# Designing a minibinder against TsaE

The target is the tRNA threonylcarbamoyladenosine biosynthesis protein TsaE from Rhodospirillales.

Target sequence: MRRMMTFAAVLKSLEDTRAMGACLARCLPSGAVCLLRGDLAAGKTTLVKAVCAQYAIAPQAVTSPTYTIANWYEGDVVVCHVDFYRLESPDDLYNLDDGDWLNPDGPTFIEWPDVALNFLKGVDTLEISLGNVDGDTAARRVTVSARGESYGALFSALGALAEVRGLTVLAPGSDKGAHAPC

Starting binder sequence: MTINEYFADKFMEQYFKLKKYLDENKFTDEQKHEILKALSNFSYEFDKELDKVLEKFGGDGDIEIR

Computed backbone of the complex, before any changes:
């Protein structure tokens, strides 16, 4: 039975989101598959921009893949950015080749990923959920989870990030603050 | 088609029906994510249990659909 790793915190500002993106860029293994969830599509794309900036990808190149389904960004590391929101039937997904939306040489970020979960059977995935904080338009709640050891270095780095930046660490799966052991 | 593929397809059909219902009603994106995640996790866990049944009976899981 594989051990679940979790991290949950409040990102107080855009600067915290950028710092988290830098942490991801440094620590994600090659071929990482990151599942993005949450209320804030702009917050999810902002996190992808923050990662891509560490790979020398221009922020203007990073745009929502809602209509294109998959965007490929080329920098020091290639990034694939996917959005399954507009899929309407199983055939829409079957008509994609795996090479159109999975990146073996760098991270793949997938928005609205749950339609494709069975296609990722046997793949270690990183799950990232972003949400609002009541009464604070600059702050975001973030929850990160993964099974297995592929992401262990990332979770150590996220813990260190929380200390350095003074982030409020939360209980996993909560909309509001509670302490969660890492 | 394997039996695993058959049921995965059936769950995906339900995924799209449920998503359409949620999109047509007043659900937040966070609520939609949690609801759709639960359905997909059920499908994923069902598939793992089906593998156990198939291993017990020694089959390869192929079925004919009429």
């Amino acid at each position: 039975m594989r051990r679940m790793m979790t991290f949950a915190a409040v990102l107080k500002s855009l600067e915290d989101t950028r710092a988290m993106g830098a942490c991801l860029a440094r620590c994600l293994p090659s071929g990482a598959v990151c599942l993005l969830r949450g209320d804030l599509a702009a917050g999810k794309t902002t996190l992808v921009k923050a990662v891509c900036a560490q790979y020398a990808i221009a922020p203007q190149a990073v745009t929502s893949p809602t209509y294109t389904i998959a965007n490929w960004y080329e920098g020091d590391v290639v990034v694939c950015h996917v959005d399954f929101y507009r899929l309407e039937s199983p055939d829409d997904l079957y008509n994609l080749d795996d090479g159109d939306w999975l990146n073996p040489d760098g991270p793949t970020f997938i928005e609205w990923p749950d339609v494709a979960l069975n296609f990722l059977k046997g793949v270690d995935t990183l799950e990232i959920s972003l949400g609002n904080v009541d009464g604070d338009t600059a702050a975001r709640r973030v929850t990160v989870s993964a099974r297995g050891e592929s992401y262990g270095a990332l979770f150590s780095a996220l813990g260190a990030l929380a200390e350095v930046r003074g982030l409020t660490v939360l209980a996993p799966g909560s909309d509001k603050g509670a302490h969660a052991p890492c | 088609m394997t039996i695993n593929e058959y049921f995965a397809d059936k769950f995906m059909e339900q995924y799209f029906k449920l998503k359409k219902y949620l999109d047509e009603n007043k659900f937040t994106d966070e609520q939609k994510h949690e609801i759709l995640k639960a359905l997909s996790n059920f499908s994923y866990e069902f598939d793992k249990e089906l593998d156990k049944v198939l291993e017990k009976f020694g089959g390869d899981g192929d079925i004919e659909i009429r």

Every structure and binding outcome here is computed, and none has been measured.

## Variant 1

The binder's F16, in helix 1, packs against target L87, E88, S89, P90 and V115. What does F16H do?

Prediction: Predicted affinity falls sharply, and no reliable pose emerges. Histidine is smaller and more polar, so it probably fills this largely nonpolar patch less well.

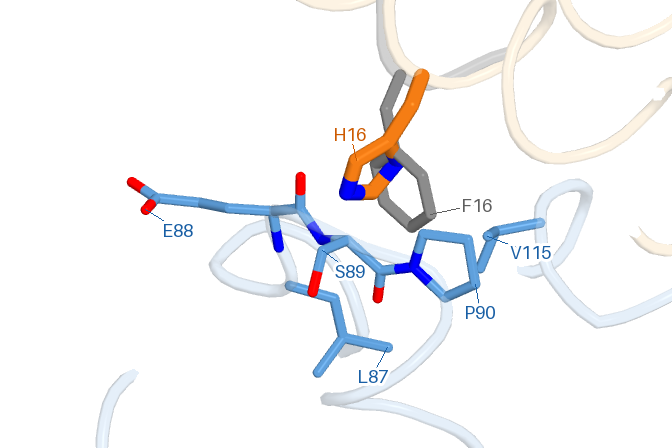
F16H beside target L87, E88, S89, P90 and V115, with the old side chain gray, the new one orange and target residues blue. The close-ups each come from a single predicted structure, whose polar contacts are dashed; the discussion ignores those that don't recur across predictions.

## Variant 2

In helix 2, binder E30 only grazes target D39. How does E30H fare?

Prediction: Predicted affinity rises, and the swap is kept. The backbone of H30 hydrogen-bonds to D39. Removing a negative charge near this aspartate may ease the approach.

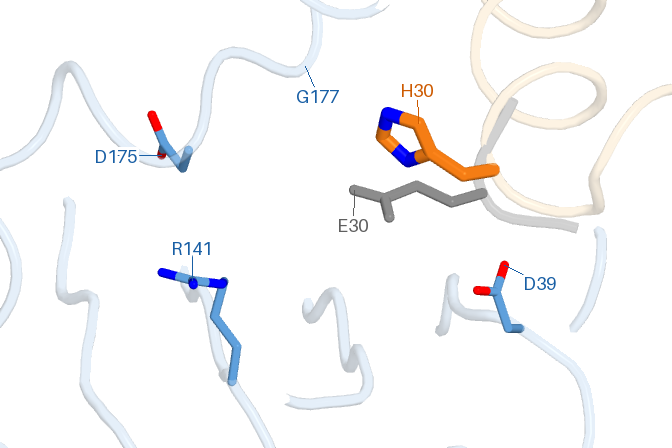
E30H with target D39, R141, D175 and G177.

## Variant 3

Binder K19, in helix 1, rests on target Y85 and hydrogen-bonds to its backbone. Binder D51, in helix 2, forms a salt bridge with target K121. What follows from K19A with D51G?

Prediction: This is a much poorer predicted binder, with no dependable placement. Neither replacement can make the old polar contact, and glycine may loosen the helix. Either swap could be responsible.

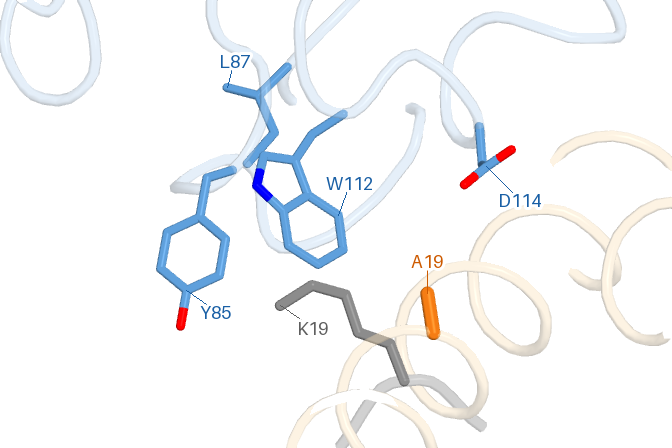
K19A with target Y85, L87, W112 and D114.

## Variant 4

Binder D29, in helix 2, lies against target D39 and W112, while K19 holds target Y85. What if K19Q and D29S are combined?

Prediction: Predicted affinity falls steeply, and the pose is uncertain. Glutamine lacks lysine's charge and reach, and serine offers little packing surface, but their effects cannot be separated.

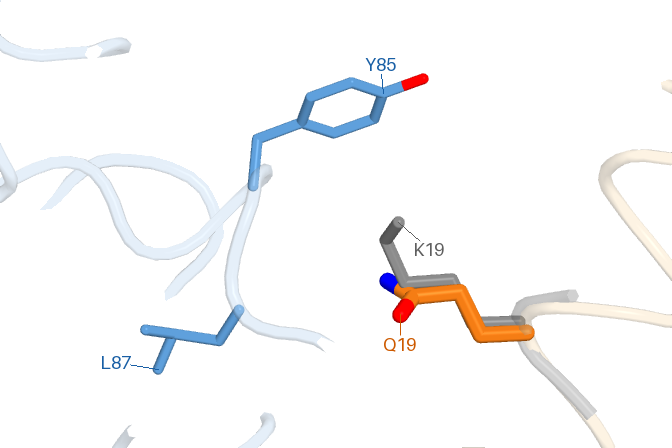
K19Q with target Y85 and L87.

## Variant 5

In binder helix 1, D9 touches and hydrogen-bonds to target Y94, and M12 nestles among target P90, L93, V115 and F119. How do D9E and M12Q fare together?

Prediction: The pair makes a far poorer predicted binder without a convincing pose. A polar amide in M12's hydrophobic site is a plausible cause, though the longer acid at position 9 may contribute.

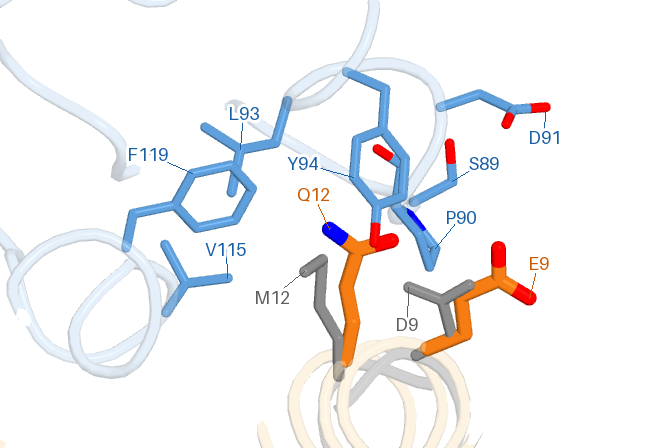
M12Q and D9E with target P90, L93, Y94, V115 and F119.

## Variant 6

Binder H33, in helix 2, sits against target R37, G38 and W112 and hydrogen-bonds to the G38 backbone. What is the effect of H33R?

Prediction: Predicted affinity falls a long way, leaving no trustworthy pose. Arginine may be too long for this site, and it would bring positive charge close to R37.

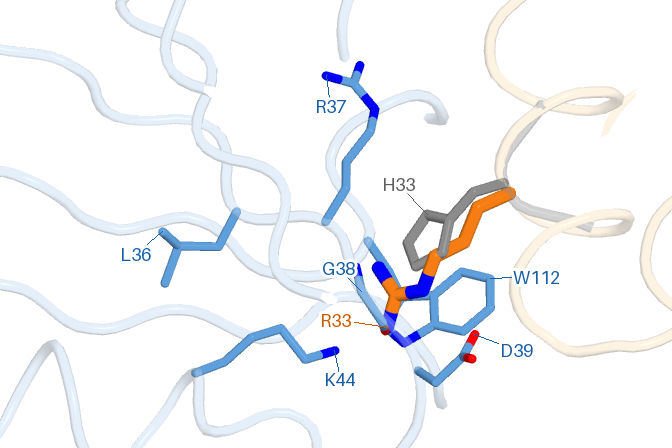
H33R with target R37, G38, D39 and W112.

## Variant 7

Binder A8, in helix 1, makes only glancing contact with target N118. What does A8T do?

Prediction: Predicted affinity rises sharply, and A8T joins E30H in the best design so far. T8 hydrogen-bonds to N118 and packs against it and target F119. Threonine's hydroxyl and methyl groups seem to suit these polar and aromatic neighbors. Elsewhere, binder K48 gains contact with target K121, while binder M12 loses target V115.

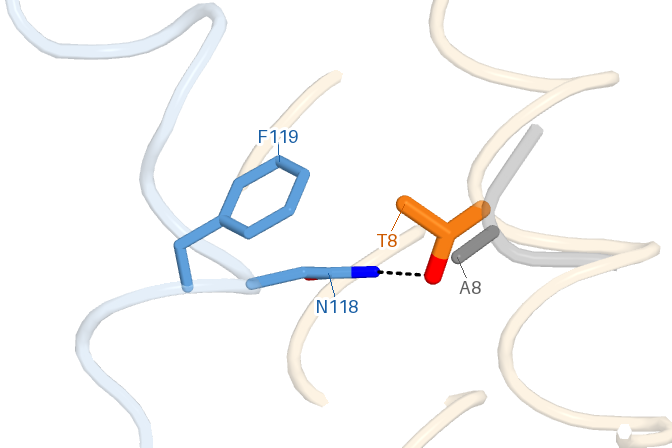
A8T with target N118 and F119.

## Variant 8

Binder Y15, in helix 1, covers target D114 and V115, while binder F27, in a loop, has no lasting target contact. What comes of Y15L with F27W?

Prediction: The variant is a much poorer predicted binder, and its placement is unresolved. Leucine may cover too little surface, or the bulky tryptophan may disturb the binder's fold.

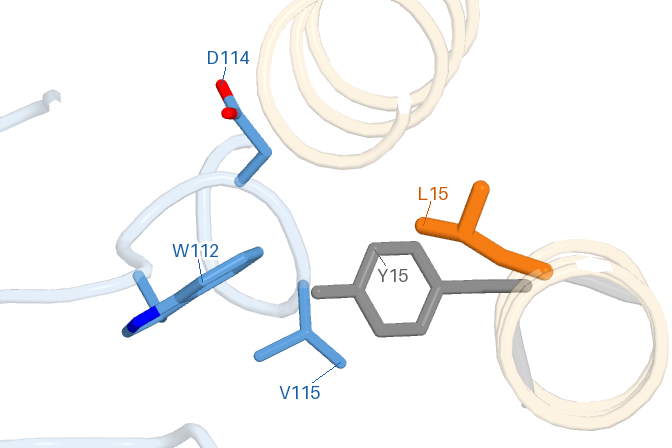
Y15L with target W112, D114 and V115.

## Variant 9

Binder D23, in helix 1, hydrogen-bonds to target Y85. How does D23N compare?

Prediction: Predicted affinity falls heavily. N23 only brushes Y85, and binder K19 stops packing on that tyrosine. Binder M12 trades target L93 for Y94 and V115. The charged carboxylate is probably a better partner for the tyrosine hydroxyl than a neutral amide.

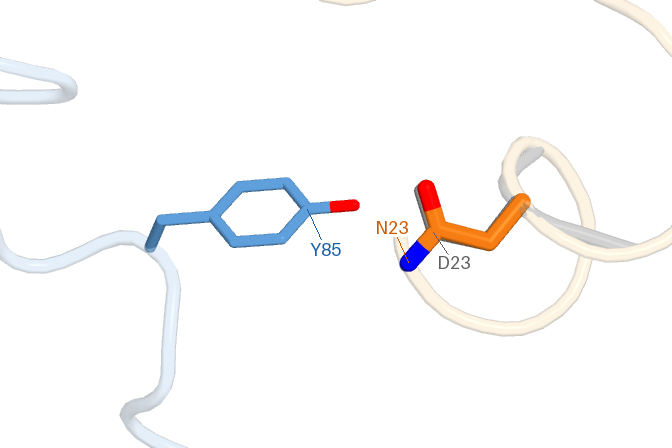
D23N with target Y85.

## Variant 10

In helix 2, binder K32 lies on target W112 and here also hydrogen-bonds to target Y85. What happens with K32D?

Prediction: The result is a far poorer predicted binder with no credible pose. Aspartate reverses the charge and lacks the long carbon chain that likely lets lysine rest against tryptophan.

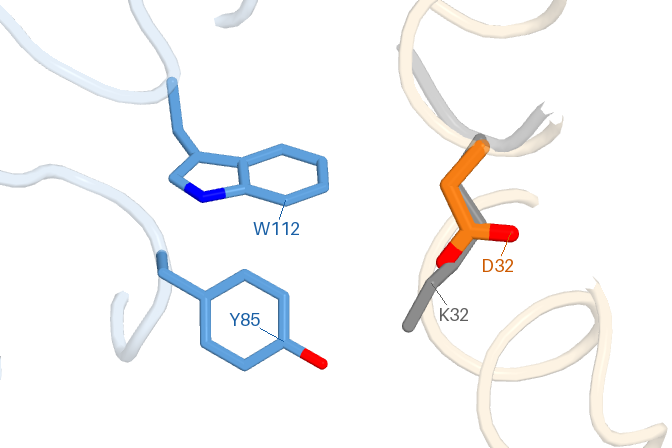
K32D with target Y85 and W112.

## Variant 11

Binder K19 contacts target Y85, and binder H33 contacts target R37, G38 and W112. What do K19S and H33R do together?

Prediction: Predicted affinity falls greatly, and no pose is well supported. H33R had this effect alone, so the pair reveals little about serine at position 19.

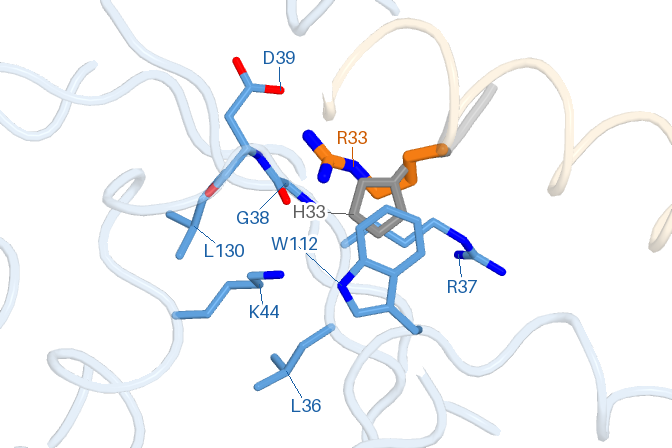
H33R with target R37, G38, D39 and W112.

## Variant 12

Binder D9 packs on and hydrogen-bonds to target Y94, while binder N41, in helix 2, skims target L117. How does D9K with N41Q fare?

Prediction: This is a better predicted binder, and both swaps are carried forward. K9 packs against target P90 and Y94 and forms a salt bridge with target D91. Binder E5, T8 and M12 also gain contact with Y94, while Q41 still only skims L117. The new charge pair is the likelier explanation, although neither swap is tested alone.

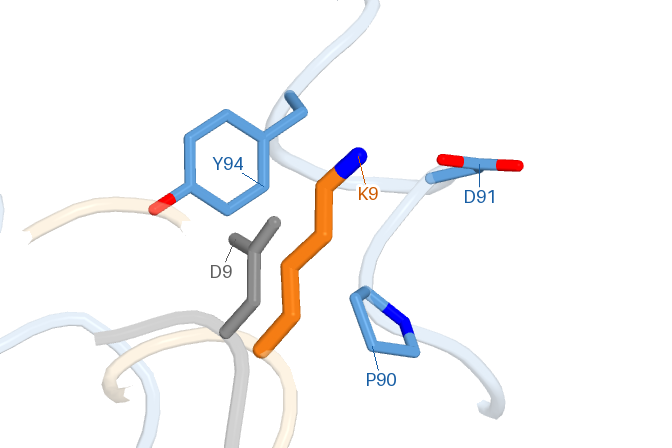
D9K with target P90, D91 and Y94.

## Variant 13

Binder F16 lies on target L87 through P90 and V115, and binder K19 on target Y85. What is the outcome of F16K with K19Q?

Prediction: Predicted affinity falls drastically, with no settled pose. A charged chain probably substitutes badly for the aromatic ring, though the change at position 19 may also matter.

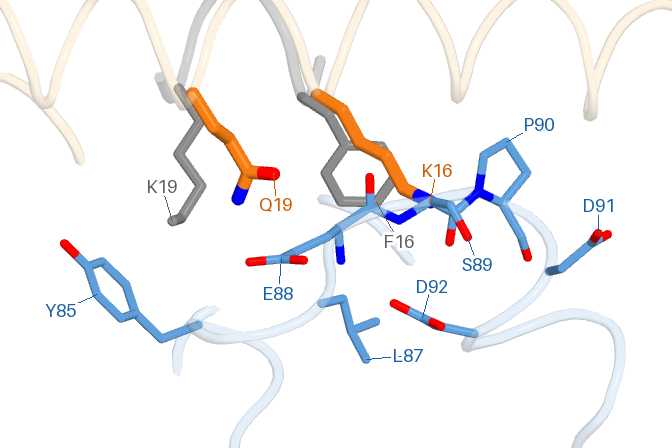
F16K and K19Q with target Y85, L87, E88, S89 and P90.

## Variant 14

Binder Y15 packs against target D114 and V115, and binder K32 against target W112. What do Y15L and K32Y give?

Prediction: They give a much poorer predicted binder. L15 keeps V115 but loses D114, and Y32 still touches W112. Binder F16 gains target L93, and binder K19 reaches target V115 and the L87 backbone. However, binder E5 and T8 leave target Y94, and T8 loses its hydrogen bond to target N118. Helix 1 appears to shift, though either swap could be the cause.

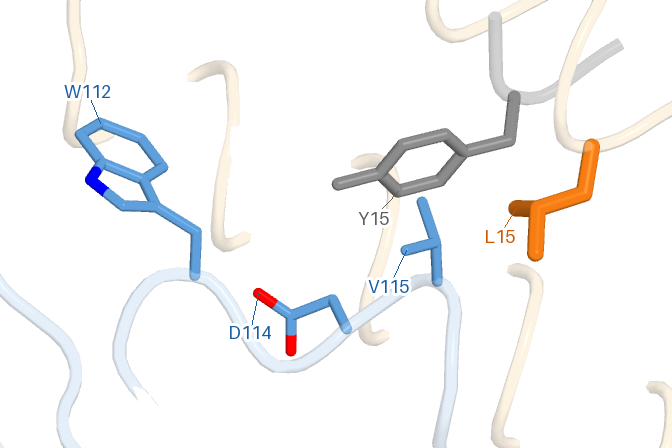
Y15L with target W112, D114 and V115.

## Variant 15

Binder D47, in helix 2, packs against target K121 and forms a salt bridge with it, while F16 occupies the patch around target P90. What about F16H with D47P?

Prediction: Predicted affinity falls markedly, and the complex has no reliable arrangement. F16H alone did the same. Proline removes the charge and may kink the helix, but its share is unknown.

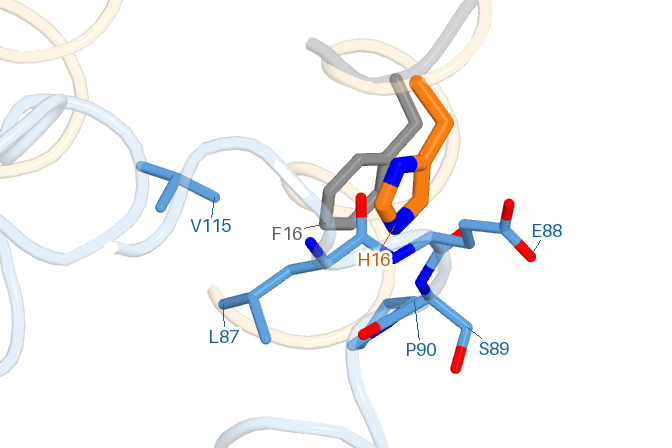
F16H with target L87, E88, S89, P90 and V115.

## Variant 16

Binder F16 contacts target L87, E88, S89, P90 and V115. What does F16K do by itself?

Prediction: It yields a far poorer predicted binder that cannot be placed with confidence. Even with acidic E88 nearby, lysine does not stand in for phenylalanine. As with histidine, the likely problem is lost nonpolar packing.

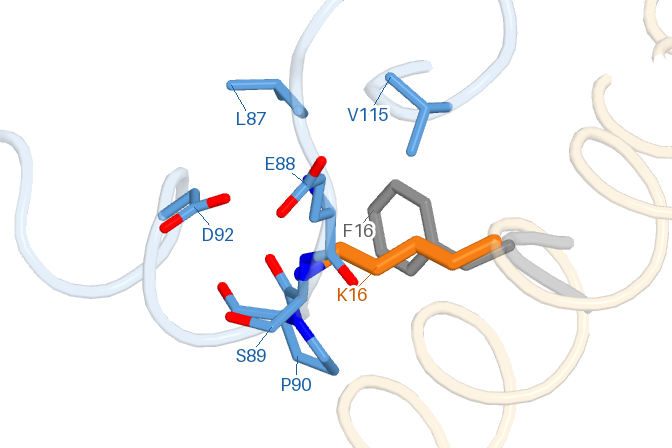
F16K with target L87, E88, S89, P90, D92 and V115.

## Variant 17

Binder N4, in helix 1, lightly touches target K121, and binder E34, in helix 2, has no consistent target contact. How do N4Q and E34R fare?

Prediction: Predicted affinity is essentially unchanged, and the swaps are not kept. Neither new residue holds a contact, which suggests that both lie outside the working interface.

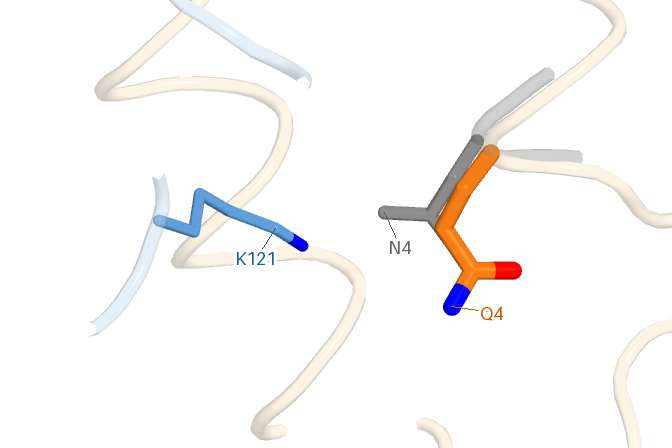
N4Q with target K121.

## What this target wants

The best design overall is variant 12, carrying A8T, D9K, E30H and N41Q. It is a far better predicted binder than the start, with a confidently modelled interface.

Final binder sequence: MTINEYFTKKFMEQYFKLKKYLDENKFTDHQKHEILKALSQFSYEFDKELDKVLEKFGGDGDIEIR

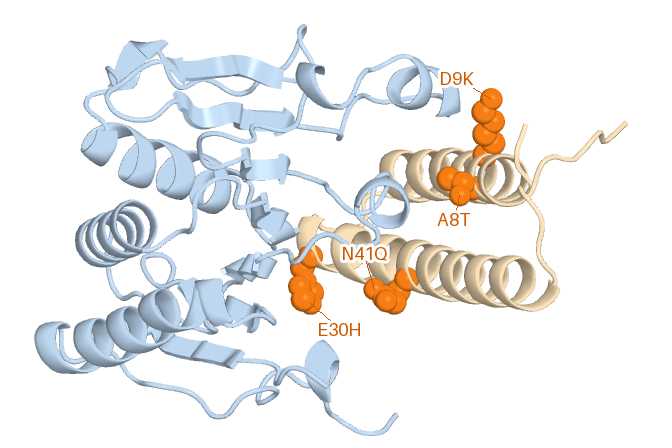
The whole final complex, with the target pale blue, the binder pale orange and side chains that differ from the start as orange spheres.

In binder helix 1, the predictions favor a nonpolar aromatic ring at position 16 against target L87, P90 and V115, threonine at 8 beside target N118 and F119, and aspartate at 23 for target Y85. Paired swaps give less certain support to lysine at 9 near target D91, hydrophobic M12, aromatic Y15 and long, positive K19.

In binder helix 2, they favor histidine at 33 against target G38 and W112, lysine at 32 along W112, and histidine over glutamate at 30 near target D39. Binder D47 and D51 form salt bridges with target K121, though neither is tested alone.

The predictions argue against polar or charged residues at binder position 16, arginine at 33, aspartate at 32 and a neutral amide at 23. The largest predicted gain comes from giving a barely engaged position, A8, a small side chain that can both pack and hydrogen-bond.